# Fitting an antibody to a charged helix and loop on an MBF1-like protein

How can an antibody cover a small greasy patch that is ringed by charges? That was the problem posed by a putative MBF1-like transcription factor from the Terrabacteria group. Along one helix and its neighboring loops, a leucine and a methionine lay among acids, lysines and asparagines. Burying hydrocarbon is generally favorable, but any polar group that loses its water along the way needs a new partner.

Target sequence: MKIYWYNGSKNIIGTRVKKARKMSKPTLTQENLAAKLDLMNIKLDRIALSRIESGDRFVSDYEVVALAKALGVSLDWLLLGK

Starting antibody Fv: VH: QVQLQESGPGLVKPSETLSLTCTVSGFSVNDQAWHWVRQAPGKGLEWLGVILGSDFQAYNTPFTSRLTISVDTSKNQFSLKLSSVTAADTAVYYCARLYLQRLDHWGQGTLVTVSS VL: EIVLTQSPDFQSVTPKEKVTITCRASQSIGDNLHWYQQKPDQSPKLLIKHVSTLQSGIPSRFSGSGSGTDFTLTINSLEAEDAATYYCQQLDPNVLTFGQGTKLEIK

Co-folded model of the target and the binder:
Amino acid sequence: MKIYWYNGSKNIIGTRVKKARKMSKPTLTQENLAAKLDLMNIKLDRIALSRIESGDRFVSDYEVVALAKALGVSLDWLLLGK
Amino acid sequence: QVQLQESGPGLVKPSETLSLTCTVSGFSVNDQAWHWVRQAPGKGLEWLGVILGSDFQAYNTPFTSRLTISVDTSKNQFSLKLSSVTAADTAVYYCARLYLQRLDHWGQGTLVTVSS
Amino acid sequence: EIVLTQSPDFQSVTPKEKVTITCRASQSIGDNLHWYQQKPDQSPKLLIKHVSTLQSGIPSRFSGSGSGTDFTLTINSLEAEDAATYYCQQLDPNVLTFGQGTKLEIK
């Protein structure tokens, strides 16, 4: 087990990133979310987002902030589910 | 496999609206950020604006009052309208795709001449 | 607003020579600097992405370097087909800007 995993995942937000995308109006594809982040100067393509959503990639603090903004959710919800 | 093609009238009269369409293949038009860039004869590249889906647009500051970019999902197209044109708007107009902070695919460009 | 300033505006060059083009940003842009080649009557073509990574299909005689505010495009052994105008580009959130261009012509 790698010492930087958390509960069998490399991040704590992936399932909520996917949930927020699918609950958006209109529903966001991973490609659309990647394009939003791209416009914000965040280097996350569709493959990286897929890995974030599945828990296979670490996510930096500035990536979490950008994801929350692009998805239109609060940081509390994205990080904690509140 | 992404392909972009500009279309529209090559001649527009002063004070009228310049209208161009970019036809996209290889992606849904709603899934990518699409840019318009123009180039006056003998001049450099000038960014006009970007659209992502139907709900997000951003325009270069000199064009904010005259420029509208829109999508047509049913035709997989995005479009540019530039109102109140003058001879200074004569240029080759390009559509392009944003990928990881750069424009990796460009249309062939279409010359629009503003003349009486 | 970030301004990209290229140097020189124009250069007459000889085949086989090393050519250097610079791009300076008005503030730090990290590695968000890309280079395009535009041949006469053609659309621009992405040449180098993120300062130094060659786009697929670009000859190894092209290279890029720099960081922050000062960036360089180098053509190590110029070929006749490299006569073109070269542009640098950056993306600042939602705003894309180009340098004014550097035109290379063969002597």
């Amino acid at each position: 087990m790698k010492i930087y995993w958390y509960n069998g995942s490399k991040n704590i937000i992936g399932t909520r990133v996917k949930k927020a995308r699918k609950m958006s109006k209109p529903t966001l594809t991973q490609e659309n979310l990647a394009a939003k982040l791209d416009l914000m100067n965040i280097k996350l393509d569709r493959i990286a987002l897929s890995r974030i959503e599945s828990g296979d990639r670490f996510v930096s603090d500035y990536e979490v902030v950008a994801l929350a903004k692009a998805l239109g959710v609060s940081l509390d919800w994205l990080l904690l589910g509140k | 496999q992404v392909q972009l093609q500009e279309s529209g009238p090559g001649l527009v009269k002063p004070s009228e609206t310049l209208s161009l369409t970019c036809t996209v293949s290889g992606f849904s038009v709603n899934d990518q950020a699409w840019h318009w860039v123009r180039q006056a004869p003998g001049k450099g590249l000038e960014w006009l604006g970007v659209i992502l889906g139907s709900d997000f647009q951003a325009y270069n500051t000199p064009f904010t009052s005259r420029l509208t970019i829109s999508v047509d999902t049913s035709k997989n197209q995005f479009s540019l309208k530039l109102s109140s044109v003058t001879a200074a708007d004569t240029a080759v107009y390009y559509c392009a795709r944003l990928y990881l902070q750069r424009l990796d695919h460009w249309g062939q460009g279409t010359l629009v001449t503003v003349s009486s | 607003e970030i301004v990209l300033t290229q140097s020189p505006d124009f250069q007459s060059v000889t085949p086989k020579e090393k050519v250097t083009i610079t791009c300076r940003a008005s503030q730090s842009i990290g590695d968000n600097l890309h280079w395009y080649q535009q041949k006469p009557d053609q659309s621009p073509k992405l040449l180098i992405k993120h300062v130094s990574t060659l786009q697929s299909g670009i000859p190894s005689r092209f290279s890029g370097s720099g960081s922050g505010t000062d960036f360089t495009l180098t053509i190590n052994s110029l070929e006749a087909e490299d006569a073109a105008t070269y542009y640098c580009q950056q993306l600042d959130p939602n705003v894309l800007t180009f340098g004014q261009g550097t035109k290379l012509e063969i002597k």

All structures and binding effects here were estimated by computation and would have to be confirmed by experiment. Numbering runs sequentially along each chain, without a standard antibody scheme. Binder residues are marked heavy or light, and all others belong to the target.

In the starting model, side chains from both antibody chains gathered around target Leu39 on the helix. Heavy CDR-H3 met Asp38 next door, while the light chain reached Asn41 and Lys43 in the following loop. Each variant was built on the best design so far, which we will call the template, and compared with it.

## Heavy D55M/Q101H

Heavy Asp55 in CDR-H2 only grazed target Pro26. Heavy Gln101 in CDR-H3 hydrogen-bonded to both the backbone and side chain of Asp38 and rested against Asn41. With methionine and histidine in their places, predicted affinity fell sharply, and the complex could not be modelled reliably. A rigid histidine ring may be unable to reproduce glutamine's bonds, although the two changes were not separated.

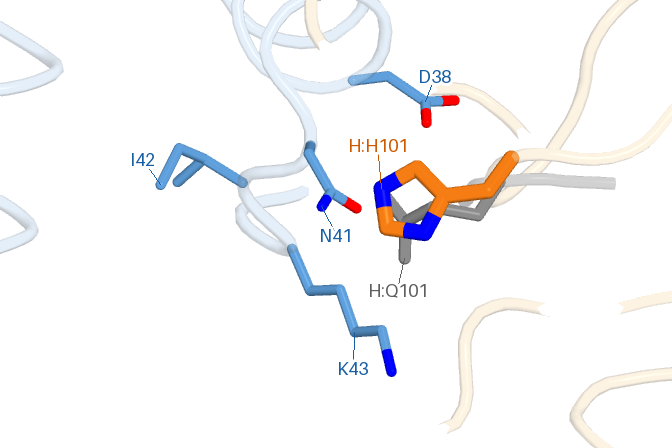
Heavy Q101H is shown with the old side chain in gray, the new one in orange, and target Asp38, Asn41, Ile42 and Lys43 in blue. Only one of the repeated predictions is pictured each time, with dashes for its possible hydrogen bonds; only those that persist from model to model count as bonds in the text.

## Heavy Y99N

Heavy Tyr99, also in CDR-H3, lay against target Asp45 and hydrogen-bonded to it. Asparagine here was predicted to be very harmful and left the binding geometry uncertain. It can form hydrogen bonds too, but probably lacked the reach and broad surface of tyrosine.

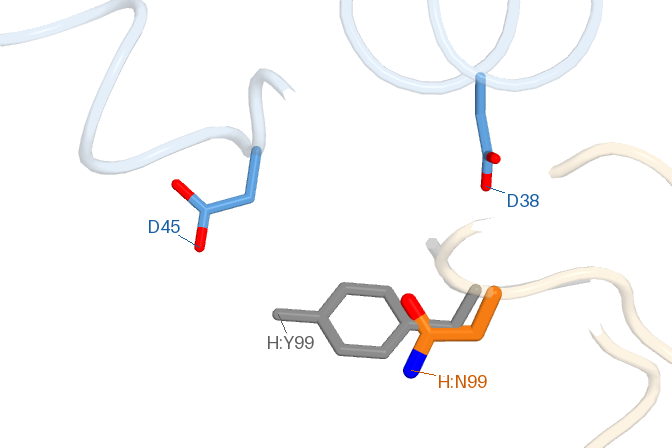
Heavy Y99N is shown with target Asp38 and Asp45.

## Heavy D55F/F56Y

In CDR-H2, phenylalanine replaced heavy Asp55 near target Pro26, and tyrosine replaced heavy Phe56, which covered Leu39. This variant came out behind in the prediction, with no dependable placement on the target. Either the lost charge or a new hydroxyl near a hydrophobic contact could have been responsible.

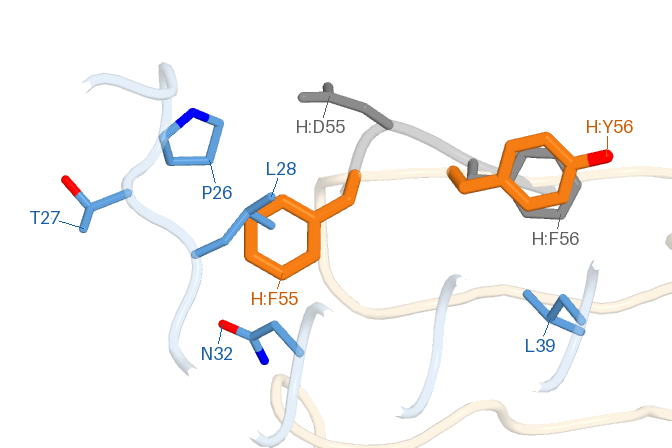
Heavy D55F/F56Y appears with target Pro26, Thr27, Leu28, Asn32 and Leu39.

## Heavy Q101H / light N94V

Histidine again replaced heavy Gln101, the partner of target Asp38. Valine replaced light Asn94 in CDR-L3, whose backbone bonded to the backbone of Leu39. Predicted affinity decreased greatly, and no trustworthy contacts emerged. The histidine may have disturbed the bonds to Asp38, or the branched valine may have strained the light loop.

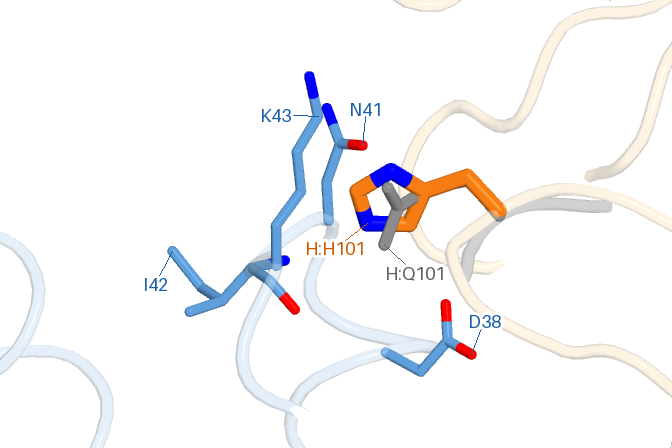
Heavy Q101H is drawn beside target Asp38, Asn41, Ile42 and Lys43.

## Heavy L52I

Heavy Leu52 in CDR-H2 lay across Ala35, Lys36 and Leu39 on the target helix. Exchanging it for its isomer gave a variant far inferior by the score, without a settled pose. Isoleucine is similarly greasy but branches closer to the backbone, which suggests that shape mattered here.

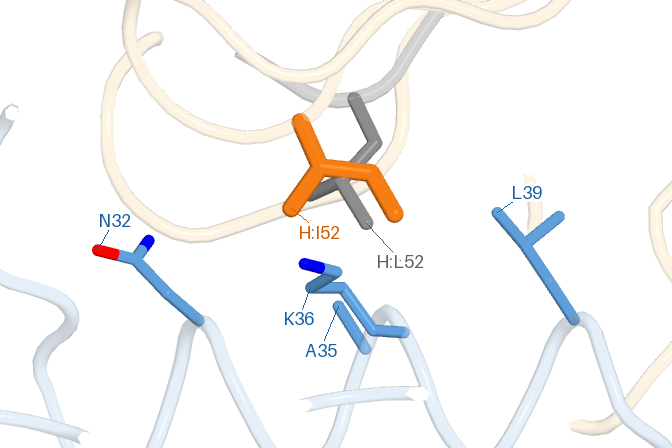
Heavy L52I is shown with target Asn32, Ala35, Lys36 and Leu39.

## Heavy Q101H / light N94W

This variant put histidine at heavy Gln101, beside target Asp38, and tryptophan at light Asn94, the backbone partner of Leu39. It came out far behind in the prediction, and its interface was unresolved. All three variants carrying heavy His101 had now fared very poorly. That cast suspicion on the histidine, but it was never tested alone.

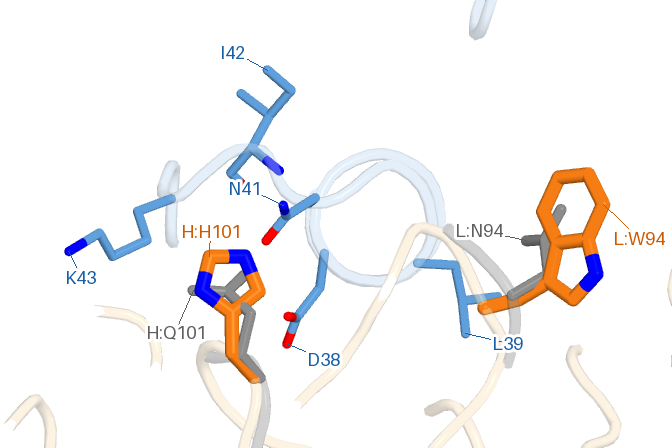
Heavy Q101H / light N94W appears with target Asp38, Leu39, Asn41, Ile42 and Lys43.

## Light L91S/N94G

In CDR-L3, light Leu91 touched target Leu39 and bonded through its backbone to Asn41, while light Asn94 bonded to the Leu39 backbone. They became serine and glycine. Predicted affinity rose, and both changes entered the template.

Both backbone bonds survived. Light Ser91 gave up the Leu39 contact but added a side-chain hydrogen bond to Asn41. A small hydroxyl plausibly suited that polar neighbor, and glycine may have relaxed the loop, but this comparison could not divide the credit.

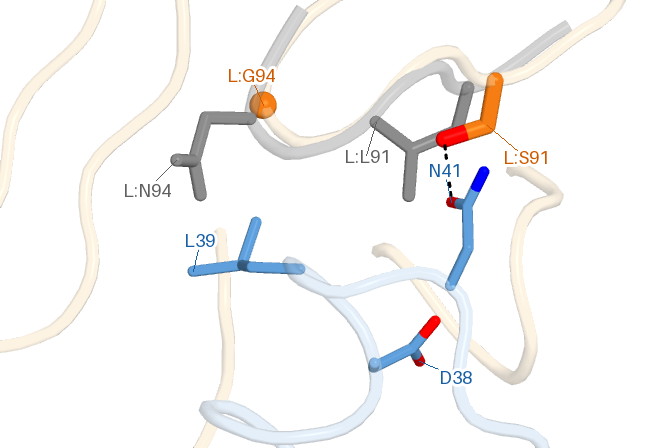
Light L91S/N94G is shown with target Asp38, Leu39 and Asn41.

## Heavy L52I/F56L

Heavy Leu52, lying along the helix, became isoleucine, and heavy Phe56, which also touched target Leu39, became leucine. Predicted affinity fell steeply, leaving no reliable picture of the interface. Both positions stayed hydrophobic, so poor fit was a likely cause. The isoleucine alone had been enough for a large loss on the earlier template.

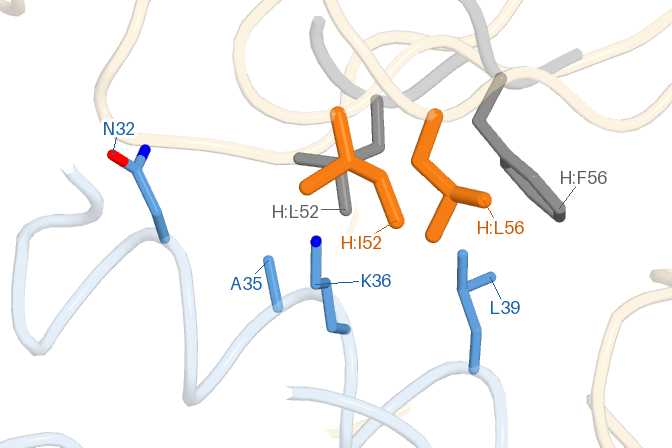
Heavy L52I/F56L is drawn with target Asn32, Ala35, Lys36 and Leu39.

## Heavy F56E

Here glutamate replaced the ring of heavy Phe56 that rested on target Leu39. The change was predicted to be harmful. Heavy Glu56 formed a salt bridge with Lys36, but the Leu39 contact disappeared. Charges at a protein surface are already well served by water, so the new pair probably repaid less than the ring had contributed.

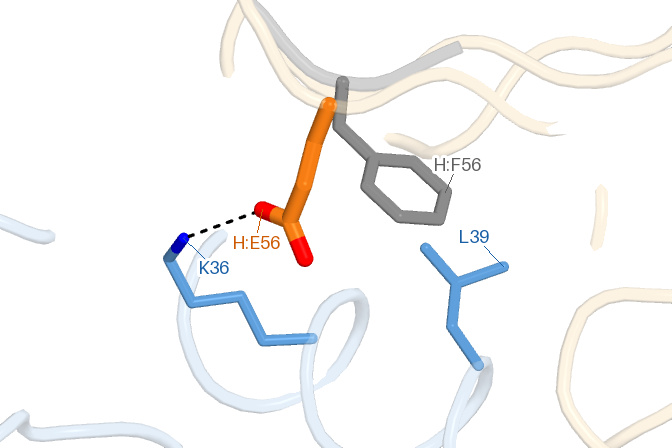
Heavy F56E is shown with target Lys36 and Leu39.

## Heavy L52S

Serine took the place of heavy Leu52 against target Ala35, Lys36 and Leu39. A large decrease in predicted affinity followed, and the antibody could not be placed with confidence. Serine was presumably too small and polar to cover this surface. Taken with isoleucine, it pointed to a need for both the bulk and the shape of leucine.

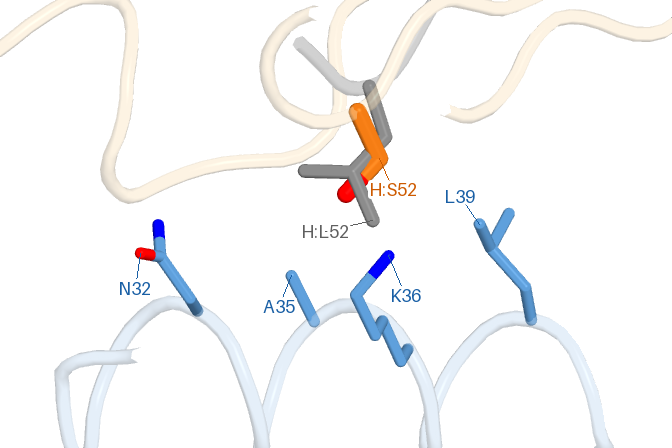
Heavy L52S appears with target Asn32, Ala35, Lys36 and Leu39.

## Heavy L100H / light D31W

Heavy Leu100 in CDR-H3 bonded through its backbone to target Asp38 and leaned on Lys43, which formed a salt bridge with light Asp31 in CDR-L1. With histidine and tryptophan in these positions, the variant was far inferior by the score. Its contacts were too uncertain to read. Lysine has a hydrocarbon stem and a charged tip, and these changes may have spoiled the partners of both.

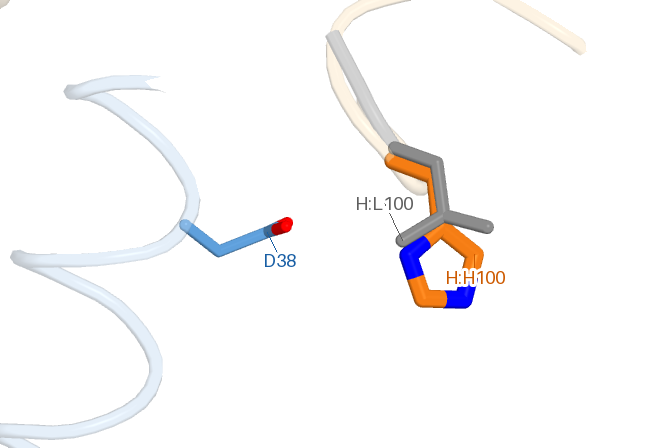
Heavy L100H is shown near target Asp38, with the old binder laid onto the new pose.

## Heavy L98D

Heavy Leu98 in CDR-H3, nestled against target Asp38 and Leu39, became aspartate. Predicted affinity fell a long way, and no clear binding arrangement remained. The likely trouble was an acid placed beside another acid, with a leucine nearby that could do nothing to offset the charge.

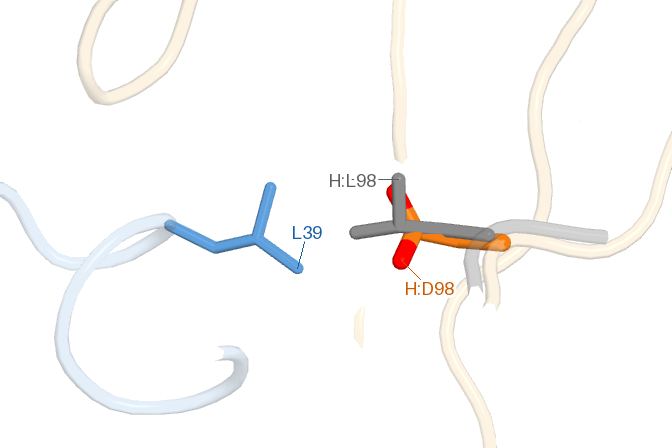
Heavy L98D is shown near target Leu39, with the old binder superimposed on the new pose.

## Heavy D31I

Heavy Asp31 in CDR-H1 hydrogen-bonded to target Thr29 and touched both Thr29 and the like-charged Glu31. Isoleucine in its place was predicted to be very harmful, and the pose became unreliable. Any relief from repulsion was apparently outweighed by losing the hydrogen bond or by putting a branched hydrocarbon in a polar spot.

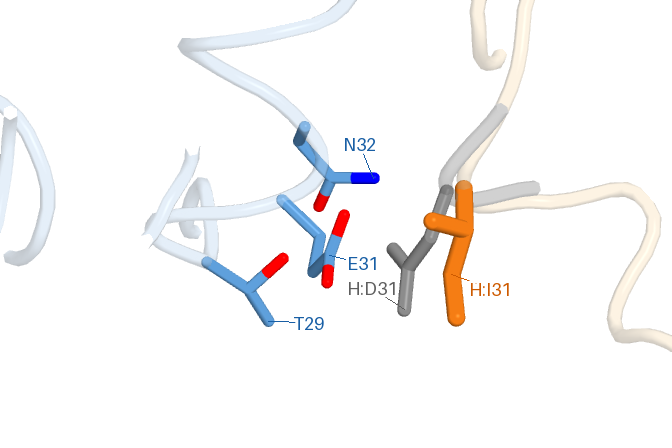
Heavy D31I is drawn with target Thr29, Glu31 and Asn32.

## Heavy Q32R

One position along, heavy Gln32 hydrogen-bonded to target Glu31, and it became arginine. This variant came out ahead in the prediction and became the template.

Heavy Arg32 formed a salt bridge with Glu31, and heavy Gln101 gained a hydrogen bond to Asn41. Some packing was lost: heavy Phe27 with Glu31, heavy Asp31 with Thr29, and heavy Leu98 with Leu39. The positive charge probably more than compensated, answering the target's acid while preserving the hydrogen bond to Thr29.

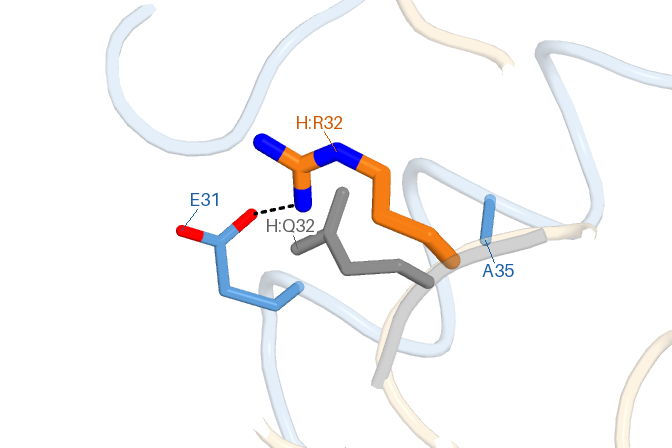
Heavy Q32R is shown with target Glu31 and Ala35.

## Light S91L

Light Ser91, bonded to target Asn41 through both backbone and side chain, was returned to leucine. Predicted affinity decreased, so the serine stayed. Light Leu91 kept only the backbone bond, and heavy Gln101 traded its hydrogen bonding with Asn41 for a bond to Asp38. Because light Gly94 was unchanged, this comparison supported a contribution from the serine itself, probably through the polar network around Asn41.

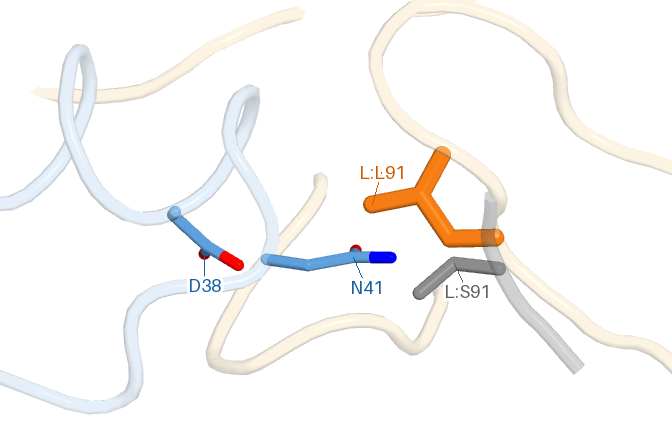
Light S91L appears with target Asp38 and Asn41.

## Light P93F

Light Pro93 in CDR-L3 sat against target Met40 and Asn41, where the helix gave way to loop. With phenylalanine there, predicted affinity increased, and the change joined the template.

Light Phe93 kept both contacts and added a backbone hydrogen bond to Asn41. Light Asp92 also bonded to Asn41, and heavy Asp55 formed a salt bridge with Lys36, while heavy Gln101 lost its contacts with Asn41. Proline has no backbone NH to donate, so the gain may have come from the freed backbone as well as the larger ring.

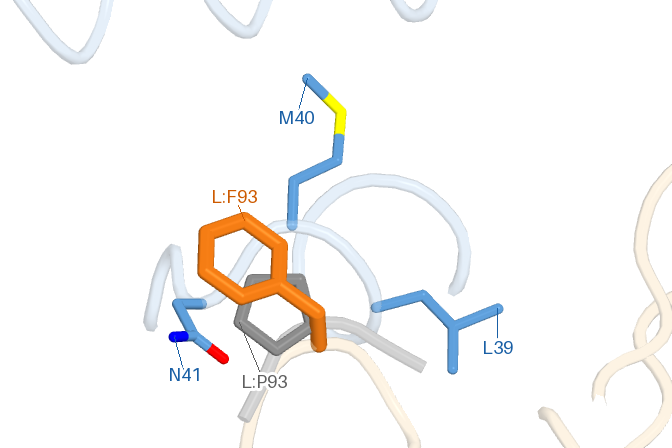
Light P93F is shown with target Leu39, Met40 and Asn41.

## Light V51A

Light Val51 in CDR-L2 had no lasting contact with the target. Trimming it to alanine was predicted to be harmless but of no clear benefit, so the template stood. Alanine made no steady contact either, as one would expect outside the interface.

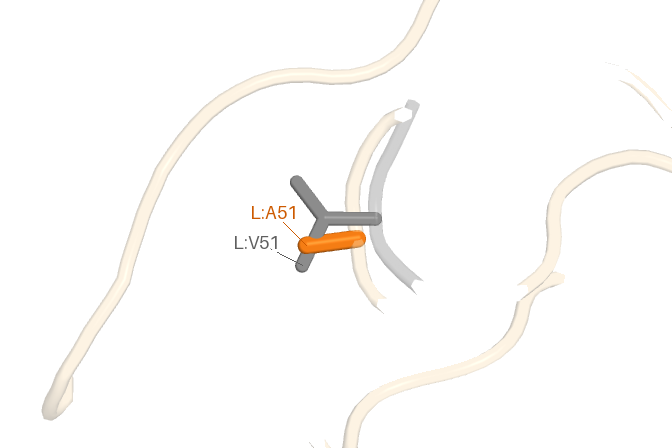
Light V51A is shown with no target residue near enough to draw.

## What the predictions favored

The best design overall carried heavy Q32R and light L91S/P93F/N94G. It came out far ahead of the start in the prediction, with a confidently modelled interface.

Final antibody Fv: VH: QVQLQESGPGLVKPSETLSLTCTVSGFSVNDRAWHWVRQAPGKGLEWLGVILGSDFQAYNTPFTSRLTISVDTSKNQFSLKLSSVTAADTAVYYCARLYLQRLDHWGQGTLVTVSS VL: EIVLTQSPDFQSVTPKEKVTITCRASQSIGDNLHWYQQKPDQSPKLLIKHVSTLQSGIPSRFSGSGSGTDFTLTINSLEAEDAATYYCQQSDFGVLTFGQGTKLEIK

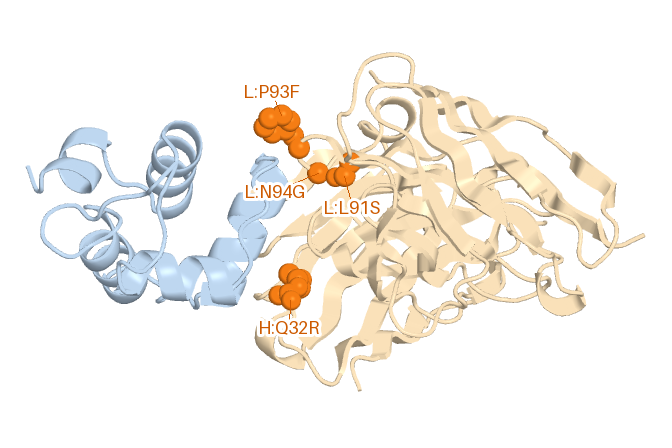
The whole final complex is shown with the target in pale blue, the binder in pale orange, and side chains that differ from the start as orange spheres.

On the helix, the predictions favored closely fitted hydrophobic cover for target Leu39, supplied by heavy Leu52 and Phe56 alongside heavy Ala33. From Asp38 to Asp45, they favored keeping heavy Leu98, Tyr99, Leu100 and Gln101, which combined packing with backbone hydrogen bonds, although the last two were only changed in pairs with other positions.

Around Met40 and Asn41, they favored phenylalanine over proline at light 93 and a small polar serine over leucine at light 91. In the final model, however, the direct bonds to Asn41 came from light Asp92 and Phe93, so the serine's role there was less clear. At the rim, opposite charges met: heavy Arg32 with Glu31, heavy Asp55 with Lys36, and light Asp31 with Lys43. Heavy Asp31 supplied a polar partner for Thr29.

The predictions argued against reshaping or shrinking heavy Leu52, shortening heavy Tyr99, placing an acid beside target Asp38, making heavy Asp31 hydrophobic and, less certainly, putting histidine at heavy 101. They favored adding a salt bridge where the contact was already polar, and disfavored gaining one at the cost of the ring over Leu39.